Designing a minibinder against octanoyltransferase LipM, one change at a time

Target, octanoyltransferase LipM from Bacillales: MTGTTWHLLRTESTSPAENMAIDEAIANWVAKGELKPTLRFYSWAPHAISVGRFQRATRDLDRDALEANNIPVVRRLTGGRAVLHADELTYSVILPESTPALPTNIIESYRLLTEGVRRGYRELGVPAEFSVPLTEEDREALRKPKSAVCFDAASYYELAVDGKKIAGSAQVRHQGAVLQHGSIPLSVDDEVLFDCFAMDETEKQEAKTRFSEKAVALNDTLKRFVSFDEVAAAFETGFKDAFSLTFEPLVFTKEQQAEIDLLVKKYESDEWVWKR
Starting minibinder, 94 residues: DFDADDDEFYFPLYDVDFYIDFDGDLDDDADRLLAFAALKAVVEFPYDVIDDDDDEIDEDDLADFAEFMRDNFGLDLTVERDDNEYVFRLVLLR

The two are predicted to dock like this:
Amino acid sequence: MTGTTWHLLRTESTSPAENMAIDEAIANWVAKGELKPTLRFYSWAPHAISVGRFQRATRDLDRDALEANNIPVVRRLTGGRAVLHADELTYSVILPESTPALPTNIIESYRLLTEGVRRGYRELGVPAEFSVPLTEEDREALRKPKSAVCFDAASYYELAVDGKKIAGSAQVRHQGAVLQHGSIPLSVDDEVLFDCFAMDETEKQEAKTRFSEKAVALNDTLKRFVSFDEVAAAFETGFKDAFSLTFEPLVFTKEQQAEIDLLVKKYESDEWVWKR
Amino acid sequence: DFDADDDEFYFPLYDVDFYIDFDGDLDDDADRLLAFAALKAVVEFPYDVIDDDDDEIDEDDLADFAEFMRDNFGLDLTVERDDNEYVFRLVLLR
Repeated sequence: MTGTTWHLLRTESTSPAENMAIDEAIANWVAKGELKPTLRFYSWAPHAISVGRFQRATRDLDRDALEANNIPVVRRLTGGRAVLHADELTYSVILPESTPALPTNIIESYRLLTEGVRRGYRELGVPAEFSVPLTEEDREALRKPKSAVCFDAASYYELAVDGKKIAGSAQVRHQGAVLQHGSIPLSVDDEVLFDCFAMDETEKQEAKTRFSEKAVALNDTLKRFVSFDEVAAAFETGFKDAFSLTFEPLVFTKEQQAEIDLLVKKYESDEWVWKR
Repeated sequence: DFDADDDEFYFPLYDVDFYIDFDGDLDDDADRLLAFAALKAVVEFPYDVIDDDDDEIDEDDLADFAEFMRDNFGLDLTVERDDNEYVFRLVLLR
């Protein structure tokens, strides 16, 4: 994958269903050799909750609060817990599983692809580093049932600054392609964030406290406001340098857009989103 | 065992006990990290698909999860239930 040409695509203010549909469509085309490896930067309009592949959204989310805040829900192909997509840059990297030098072990491929994200942060002057592997405390937590939502789950090779998580990513192998996508928050409104989940007021306050101790966004880290464009340029450089890439733009054909539009129906359907 | 001092991967959920059997080499760092990631998924899945009154996992959910484990972790999953116990067997495909 070093020294290759990838597509670079930016889709800003795109619906939640279309964002997931585009990721899946590109994965399908890449798997078939119909599209080059693709880096996409995107944002969401409206702001939305994405839930993991198997997550029980009917239990975990507060649907009345979601409606009150105009926050739709979409279900991802990737696992993990719910994420609020608001003031952020979202990225996706999509390659064939057969890509030379891409590890077959999903953990190693995750670390490899996350190097582009790490270098993007460093291009902005943010000293992001890979976190330590799971501790004894993290292992013991895995032996207890989870009752709630996504924000304190331990993970391997997460990017952190001073021990606080700064990005959230997930990877899936889908029909011969590797899809990795993730959230690069510029800012977080933790009132809105924790209103989205089915929690009582005590649980919400506890979650806000843990979030402030375990996570950080770009504006707070840099002590200034950054734009989507500045972050996208930094992350473009980060991926380019990590893998010695040449980028070429991607514009969807009418036929490709029709396939995306068909997938949008899946991602909008209650059968997919609310099946659990 | 994700800890060298433990003999088994085990967690209870409601009145059901879940056991996880991973066939990888836990002395290999990559296999150990894969085991931890897979364990997270295997613990979260029952929590998402059963409840106190219905603690049996639907066959459709098991099939979907088995495909997910194969695609995401390169692990072949088989699941057996005997009485109030589930055993999740994870076998490396590579």

LipM is an enzyme of lipoate biosynthesis that transfers octanoyl groups. Nothing here has been measured: the structures and the effects of every change are all computed.

The site on the target is rich in positive charge. Arg53, Arg56, Arg59, Arg81, Lys275 and Arg276 lie around an exposed aromatic, Phe54, while a greasier region includes Ile106, Ile107, Leu134, Leu142 and Tyr157. The starting binder meets it mainly with two helices. On the first, Leu33, Phe36, Ala37 and Leu39 cover the greasy region, and Phe45, Tyr47 and Asp48 reach toward Phe54 and Arg59. On the second, Asp61 and Asp64 pair with target arginines and Lys275, Phe65 and Phe68 lie against Phe54, and Asn72 and Phe73 meet Ile106. Each mutant below is compared with the incumbent, the best design so far.

1. For this binder, tyrosine 47 to aspartate is predicted to be roughly binding-neutral, so the incumbent stays. Residue 47 is on the first helix, where the tyrosine touches the target's Arg59 and Ser147 and its backbone hydrogen-bonds to Arg59. Aspartate keeps that backbone bond and adds a salt bridge to Arg59. The pose also shifts: binder Leu39 leaves target Leu142 and Asp64 loses its salt bridge to Arg276. The new charge pairing probably offsets what the tyrosine ring gave.

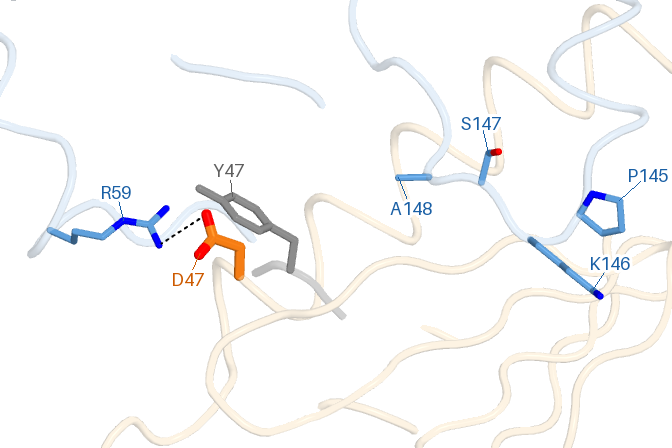
Tyrosine 47 to aspartate, with the old side chain in gray, the new one in orange and target residues, including Arg59 and Ser147, in blue. Dashes in these pictures mark polar contacts in a single prediction; a bond that most other predictions lack is treated as absent in the text.

2. When you put glutamate 8 to histidine into the binder, predicted affinity for the target holds at about the same level. The incumbent is unchanged. Residue 8 sits in a loop at the rim, and glutamate makes only marginal contact with the target's Arg143. Histidine does no more. Elsewhere, binder Glu44 comes to rest against target Arg81. A side chain this peripheral probably has little influence, whatever its charge.

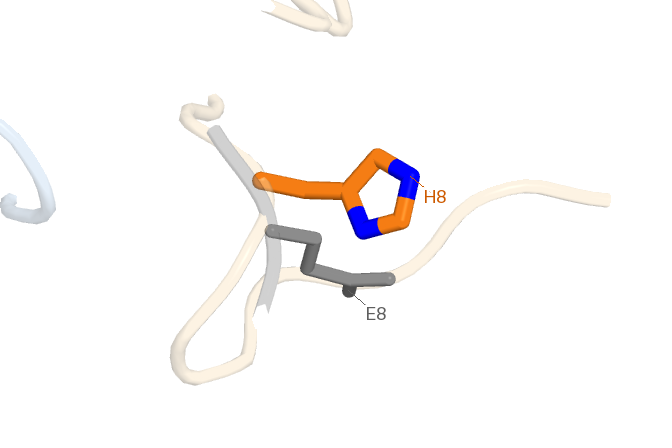
Glutamate 8 to histidine, in a view where no target residue is close enough to be drawn.

3. In the modelled complex with the target, the aspartate 48 to glutamate mutant binds less favorably than the incumbent, which stays. Aspartate 48, on the first helix, touches the target's Phe54 and Gln55 and forms salt bridges with Arg59 and Arg81, despite having the acidic Asp60 nearby. Glutamate keeps only the salt bridge to Arg59. The pose shifts, and binder Leu39 loses target Leu142. The charge is the same, so the extra length is the likely problem in this crowded spot.

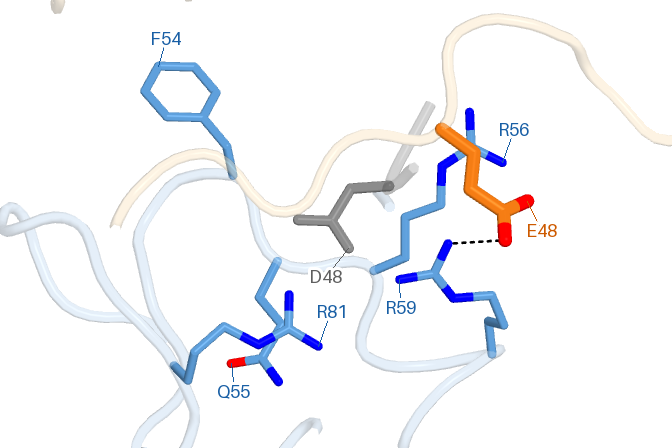
Aspartate 48 to glutamate, beside the target's Phe54, Gln55, Arg56, Arg59 and Arg81.

4. Model output for aspartate 61 to glutamate, phenylalanine 65 to histidine and phenylalanine 68 to aspartate, made together: severely impaired predicted binding to the target. The incumbent stays. All three residues are on the second helix. Before the changes, Asp61 pairs with the target's Arg276, Phe65 covers Phe54, and Phe68 touches Arg53, Phe54 and Gly79. Afterwards the model cannot place the binder reliably, so there are no new contacts to interpret. Replacing two greasy aromatics beside Phe54 with more polar groups may well contribute, but the changes cannot be separated.

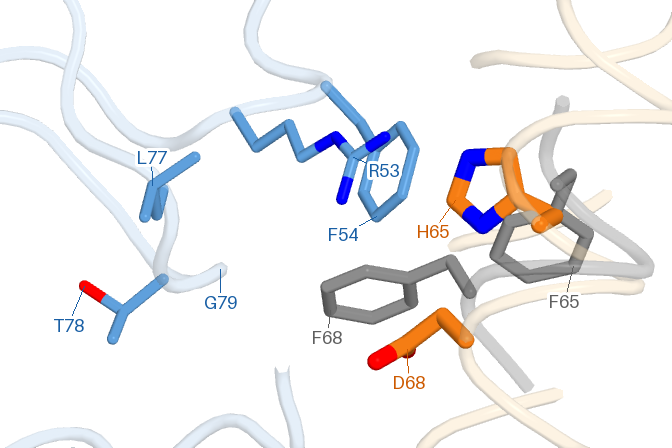
Phenylalanine 65 to histidine and phenylalanine 68 to aspartate, near the target's Arg53, Phe54, Leu77, Thr78 and Gly79.

5. After asparagine 72 to arginine, the binder is predicted to show a loss in affinity relative to the incumbent, which stays. Asparagine 72, on the second helix, lies against the target's Ile106 and Val172. Arginine keeps Ile106, moves from Val172 to Gln171, and adds side-chain hydrogen bonds to Tyr156 and to the backbone of Gln171. On contacts alone this looks like a gain, so they do not explain the result. One possibility is that a long, charged side chain is costly to settle here.

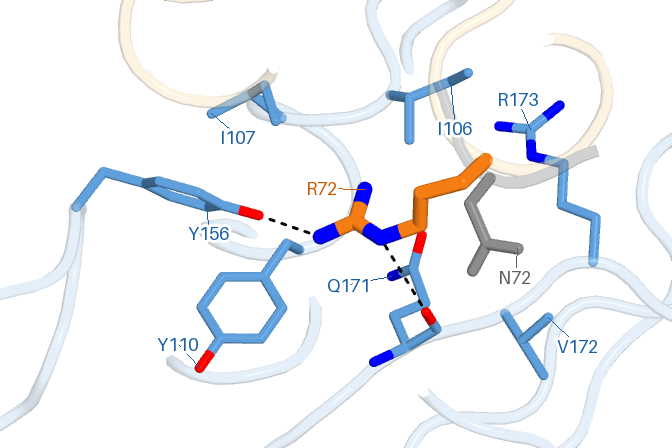
Asparagine 72 to arginine, among the target's Ile106, Tyr156, Gln171, Val172 and Arg173.

6. For this binder, aspartate 64 to glutamate is predicted to help binding, and the mutant becomes the new incumbent. Residue 64, on the second helix, faces the most basic part of the site. Aspartate forms salt bridges with the target's Arg53, Lys275 and Arg276 and touches Phe54, and glutamate does all of the same. Away from the change, binder Phe9 now rests against target Arg143. The local contacts are the same in kind, so they do not account for the gain; the longer acid may simply reach its basic partners more comfortably.

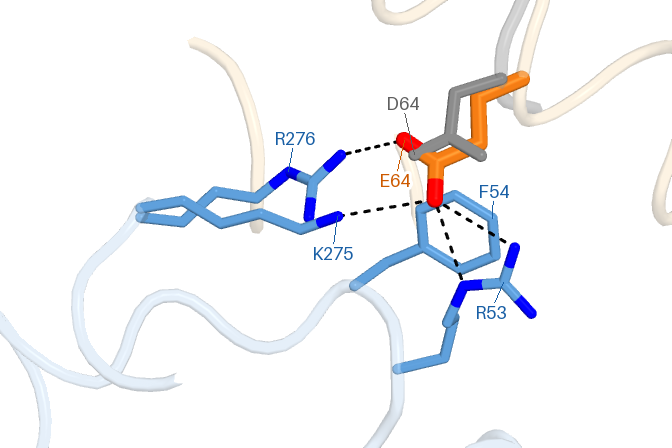
Aspartate 64 to glutamate, facing the target's Arg53, Phe54, Lys275 and Arg276.

7. When you put leucine 33 to valine into the binder, predicted affinity for the target holds, near enough, and the incumbent stays. Leucine 33, on the first helix, sits against the target's Leu134 and Tyr157. Valine keeps both and also touches Ile107. It is smaller but just as greasy, which probably explains why so little changes.

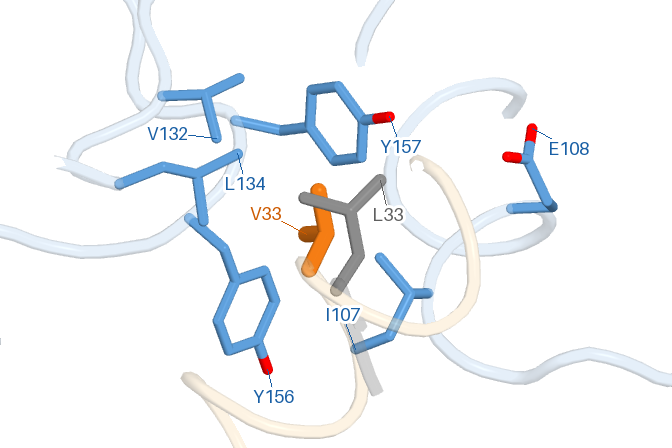
Leucine 33 to valine, beside the target's Ile107, Leu134, Tyr156 and Tyr157.

8. In the modelled complex, the asparagine 72 to glutamate mutant binds less favorably than the incumbent, which stays. In the current design, asparagine 72 touches the target's Ile106 and Val172, and its side chain hydrogen-bonds to the backbone of Arg173. Glutamate loses that bond and grazes its neighbors only lightly, with no salt bridge to Arg173. Binder Phe9 also loses Arg143, though Glu44 gains Arg81. As with arginine, a longer charged side chain seems ill suited to this position.

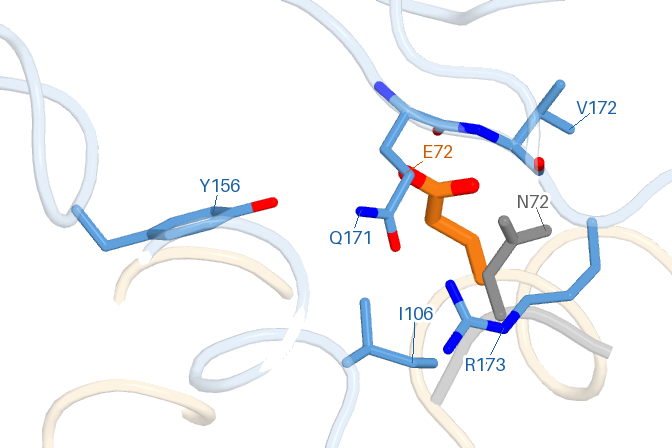
Asparagine 72 to glutamate, near the target's Ile106, Gln171, Val172 and Arg173.

9. Model output for tyrosine 47 to phenylalanine: impaired predicted binding to the target. The incumbent stays. In this design tyrosine 47 touches the target's Arg59 and Lys146, and its side chain hydrogen-bonds to the backbone of Lys146. Phenylalanine keeps only the backbone hydrogen bond to Arg59, although binder Leu39 gains a contact with target Phe151. Phenylalanine lacks the hydroxyl group, so the lost polar contact is a likely reason.

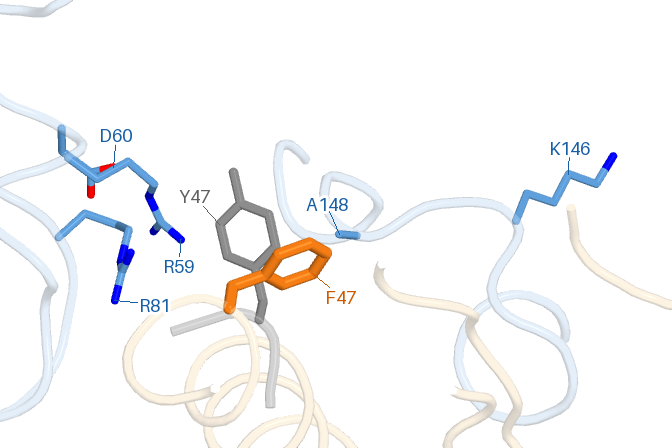
Tyrosine 47 to phenylalanine, near the target's Arg59, Asp60, Arg81 and Lys146.

10. After phenylalanine 68 to tryptophan, the binder is predicted to show a gain in affinity over the incumbent, and it takes that place. In the design it replaces, phenylalanine 68 touches only the target's Phe54. Tryptophan keeps Phe54 and also reaches Arg53, Leu77, Thr78, Gly79 and Val172, while binder Asn72 gains contact with Arg173. The larger aromatic surface is the likely source of the gain.

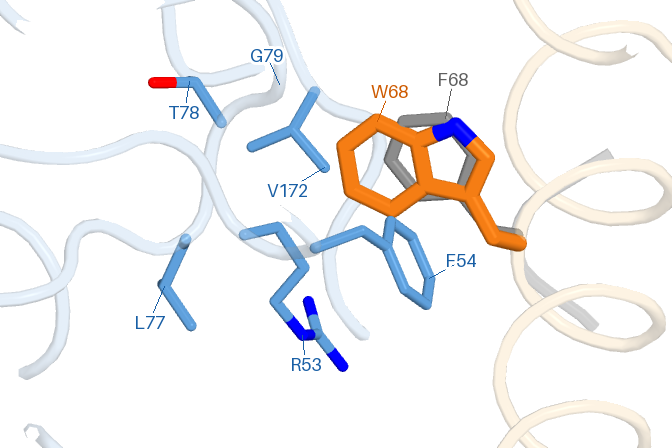
Phenylalanine 68 to tryptophan, among the target's Arg53, Phe54, Leu77, Thr78, Gly79 and Val172.

11. For this binder, alanine 4 to leucine is predicted to be close to binding-neutral, and the incumbent stays. Residue 4 lies in a loop, where alanine has no lasting contact with the target. Leucine manages only a glancing one with Arg139. Extra greasy bulk probably counts for little where there is almost no target surface to cover.

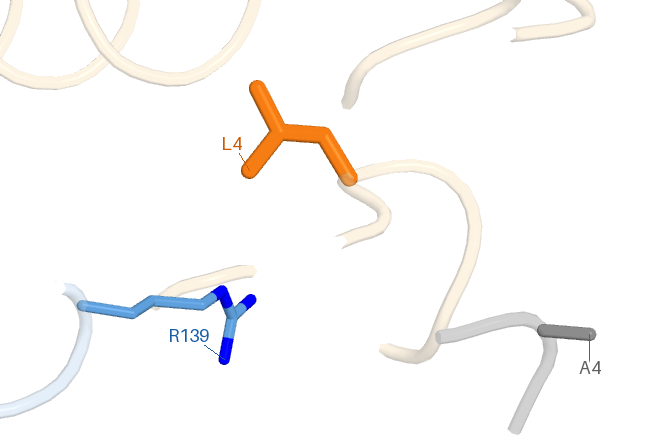
Alanine 4 to leucine, with the old binder laid onto the new pose and the target's Arg139 drawn.

12. When you put phenylalanine 2 to leucine, arginine 32 to glutamine and asparagine 72 to threonine into the binder together, predicted affinity for the target rises, and the triple mutant becomes the incumbent. Phenylalanine 2 only grazes the target's Arg139, and leucine loses even that. Residue 32 has no lasting contact before or after. Threonine 72 gives up Ile106 but keeps Val172 and a side-chain hydrogen bond to the backbone of Arg173. Binder Trp68 also gains a hydrogen bond to the backbone of Leu77, which may help. Which change matters most remains open.

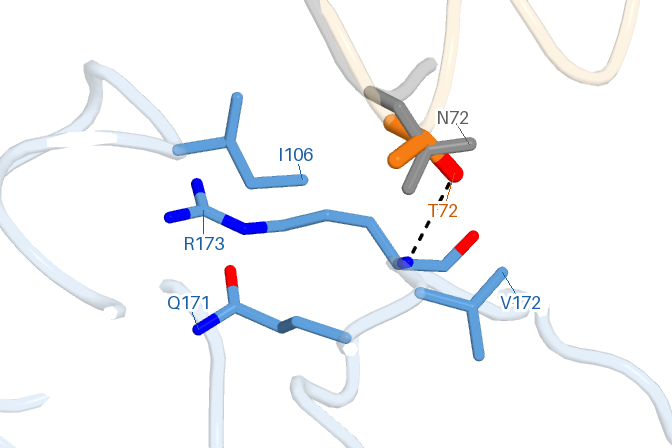
Asparagine 72 to threonine, near the target's Ile106, Gln171, Val172 and Arg173.

13. In the modelled complex, the phenylalanine 73 to tyrosine mutant binds less favorably than the incumbent, which stays. Residue 73, on the second helix, lies against the target's Ile106 with either side chain. Elsewhere, binder Phe9, Ala30 and Leu34 lose Arg143, Glu108 and Ile107, while Gln32 gains a hydrogen bond to Arg139 and Phe36 a contact with Phe151. A polar hydroxyl beside greasy Ile106 is a plausible cost.

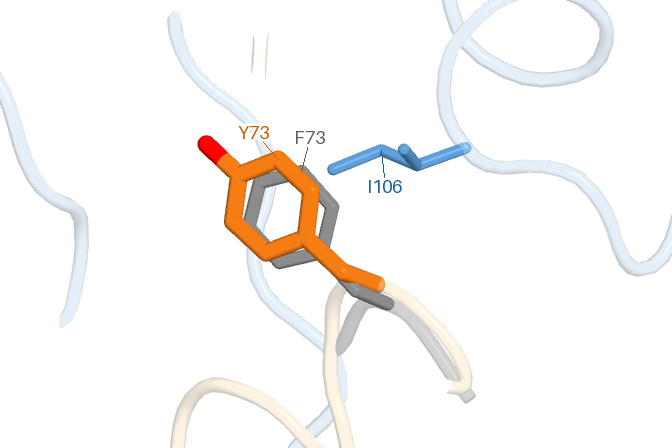
Phenylalanine 73 to tyrosine, against the target's Ile106.

14. Model output for tyrosine 47 to aspartate, aspartate 71 to threonine and valine 79 to tyrosine, made together: severely impaired predicted binding to the target. The incumbent stays. Aspartate 47 again pairs with the target's Arg59, residue 71 still only skims Glu97 and Arg173, and residue 79 has no lasting contact either way. But the pose shifts: binder Phe45 leaves Phe54, and Asp48 loses its hydrogen bond to the backbone of Arg56. Those losses fit the decline. The first change was about neutral alone in an earlier design, but nothing here isolates the cause.

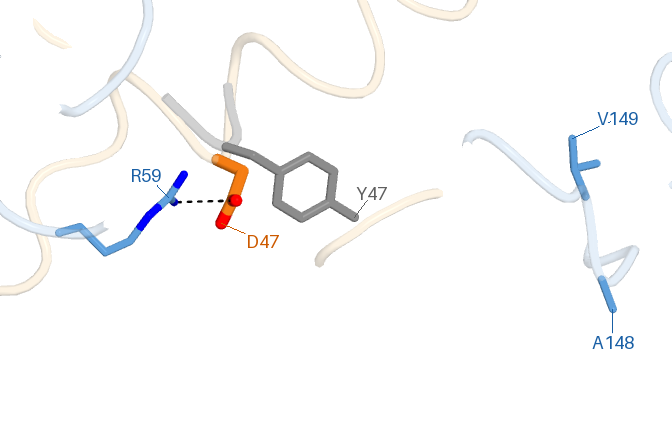
Tyrosine 47 to aspartate within the triple mutant, near the target's Arg59, Ala148 and Val149.

15. After leucine 33 to lysine, the binder is predicted to show approximate parity in affinity with the incumbent, which stays. Leucine 33 touches the target's Ile107 and Tyr157. Lysine keeps both, adds Tyr156, forms a salt bridge with Glu108 and hydrogen-bonds to Tyr157. The pose shifts, however, and binder Ala30 and Leu34 lose Glu108 and Ile107. The new polar contacts probably balance those losses.

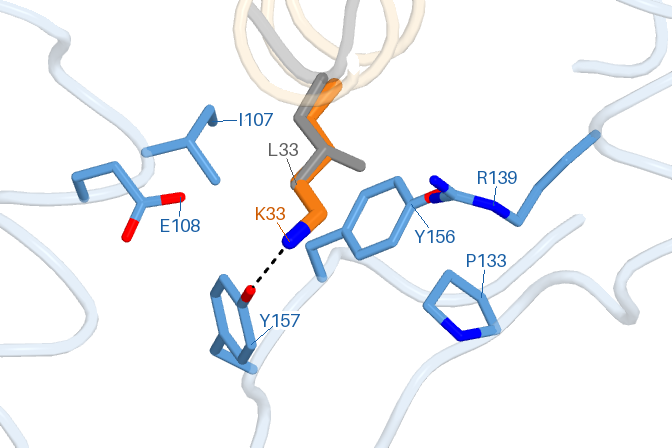
Leucine 33 to lysine, near the target's Ile107, Glu108, Tyr156 and Tyr157.

The best design overall is therefore the triple mutant from paragraph 12, which also carries glutamate 64 and tryptophan 68. Its predicted improvement over the starting binder is large.

Final binder: DLDADDDEFYFPLYDVDFYIDFDGDLDDDADQLLAFAALKAVVEFPYDVIDDDDDEIDEDDLAEFAEWMRDTFGLDLTVERDDNEYVFRLVLLR

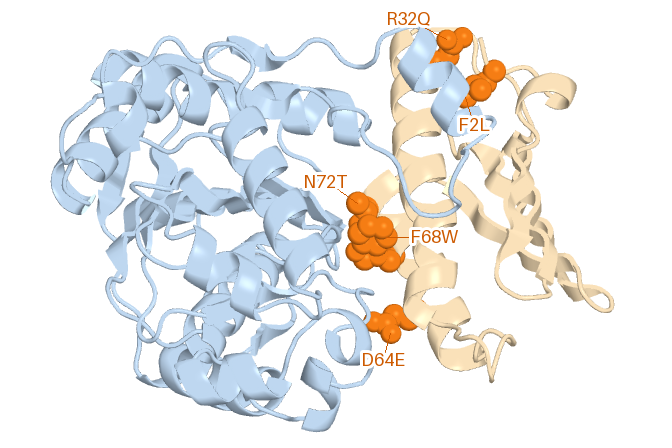
The whole final complex, with the target in pale blue, the binder in pale orange and the side chains that differ from the start as orange spheres.

What does this target want from a binder? The predictions favor broad aromatic cover over target Phe54: tryptophan beats phenylalanine at position 68, with Phe45 and Phe65 alongside. They favor acids facing the basic cluster, each at a fitting length: glutamate at 64, but aspartate at 48. Asp51 and Asp61 also form salt bridges in the final model, with Arg56 and Arg276.

Position 47 needs a polar or acidic group, since tyrosine and aspartate score alike there when changed alone and phenylalanine falls behind. Position 72 seems to suit a short, uncharged polar side chain. Arginine and glutamate both lose there, while threonine's case is less certain because it arrived with two other changes. Position 73 favors plain phenylalanine against Ile106. Position 33 is forgiving, accepting leucine, valine or lysine, and the single changes tried at loop positions 4 and 8 hardly matter.

The things to avoid are long charged side chains at 72, a longer acid at 48, and loss of the hydroxyl at 47 without a charge to replace it. Trading the aromatics at 65 and 68 for polar groups also looks risky, though that was tested only in combination.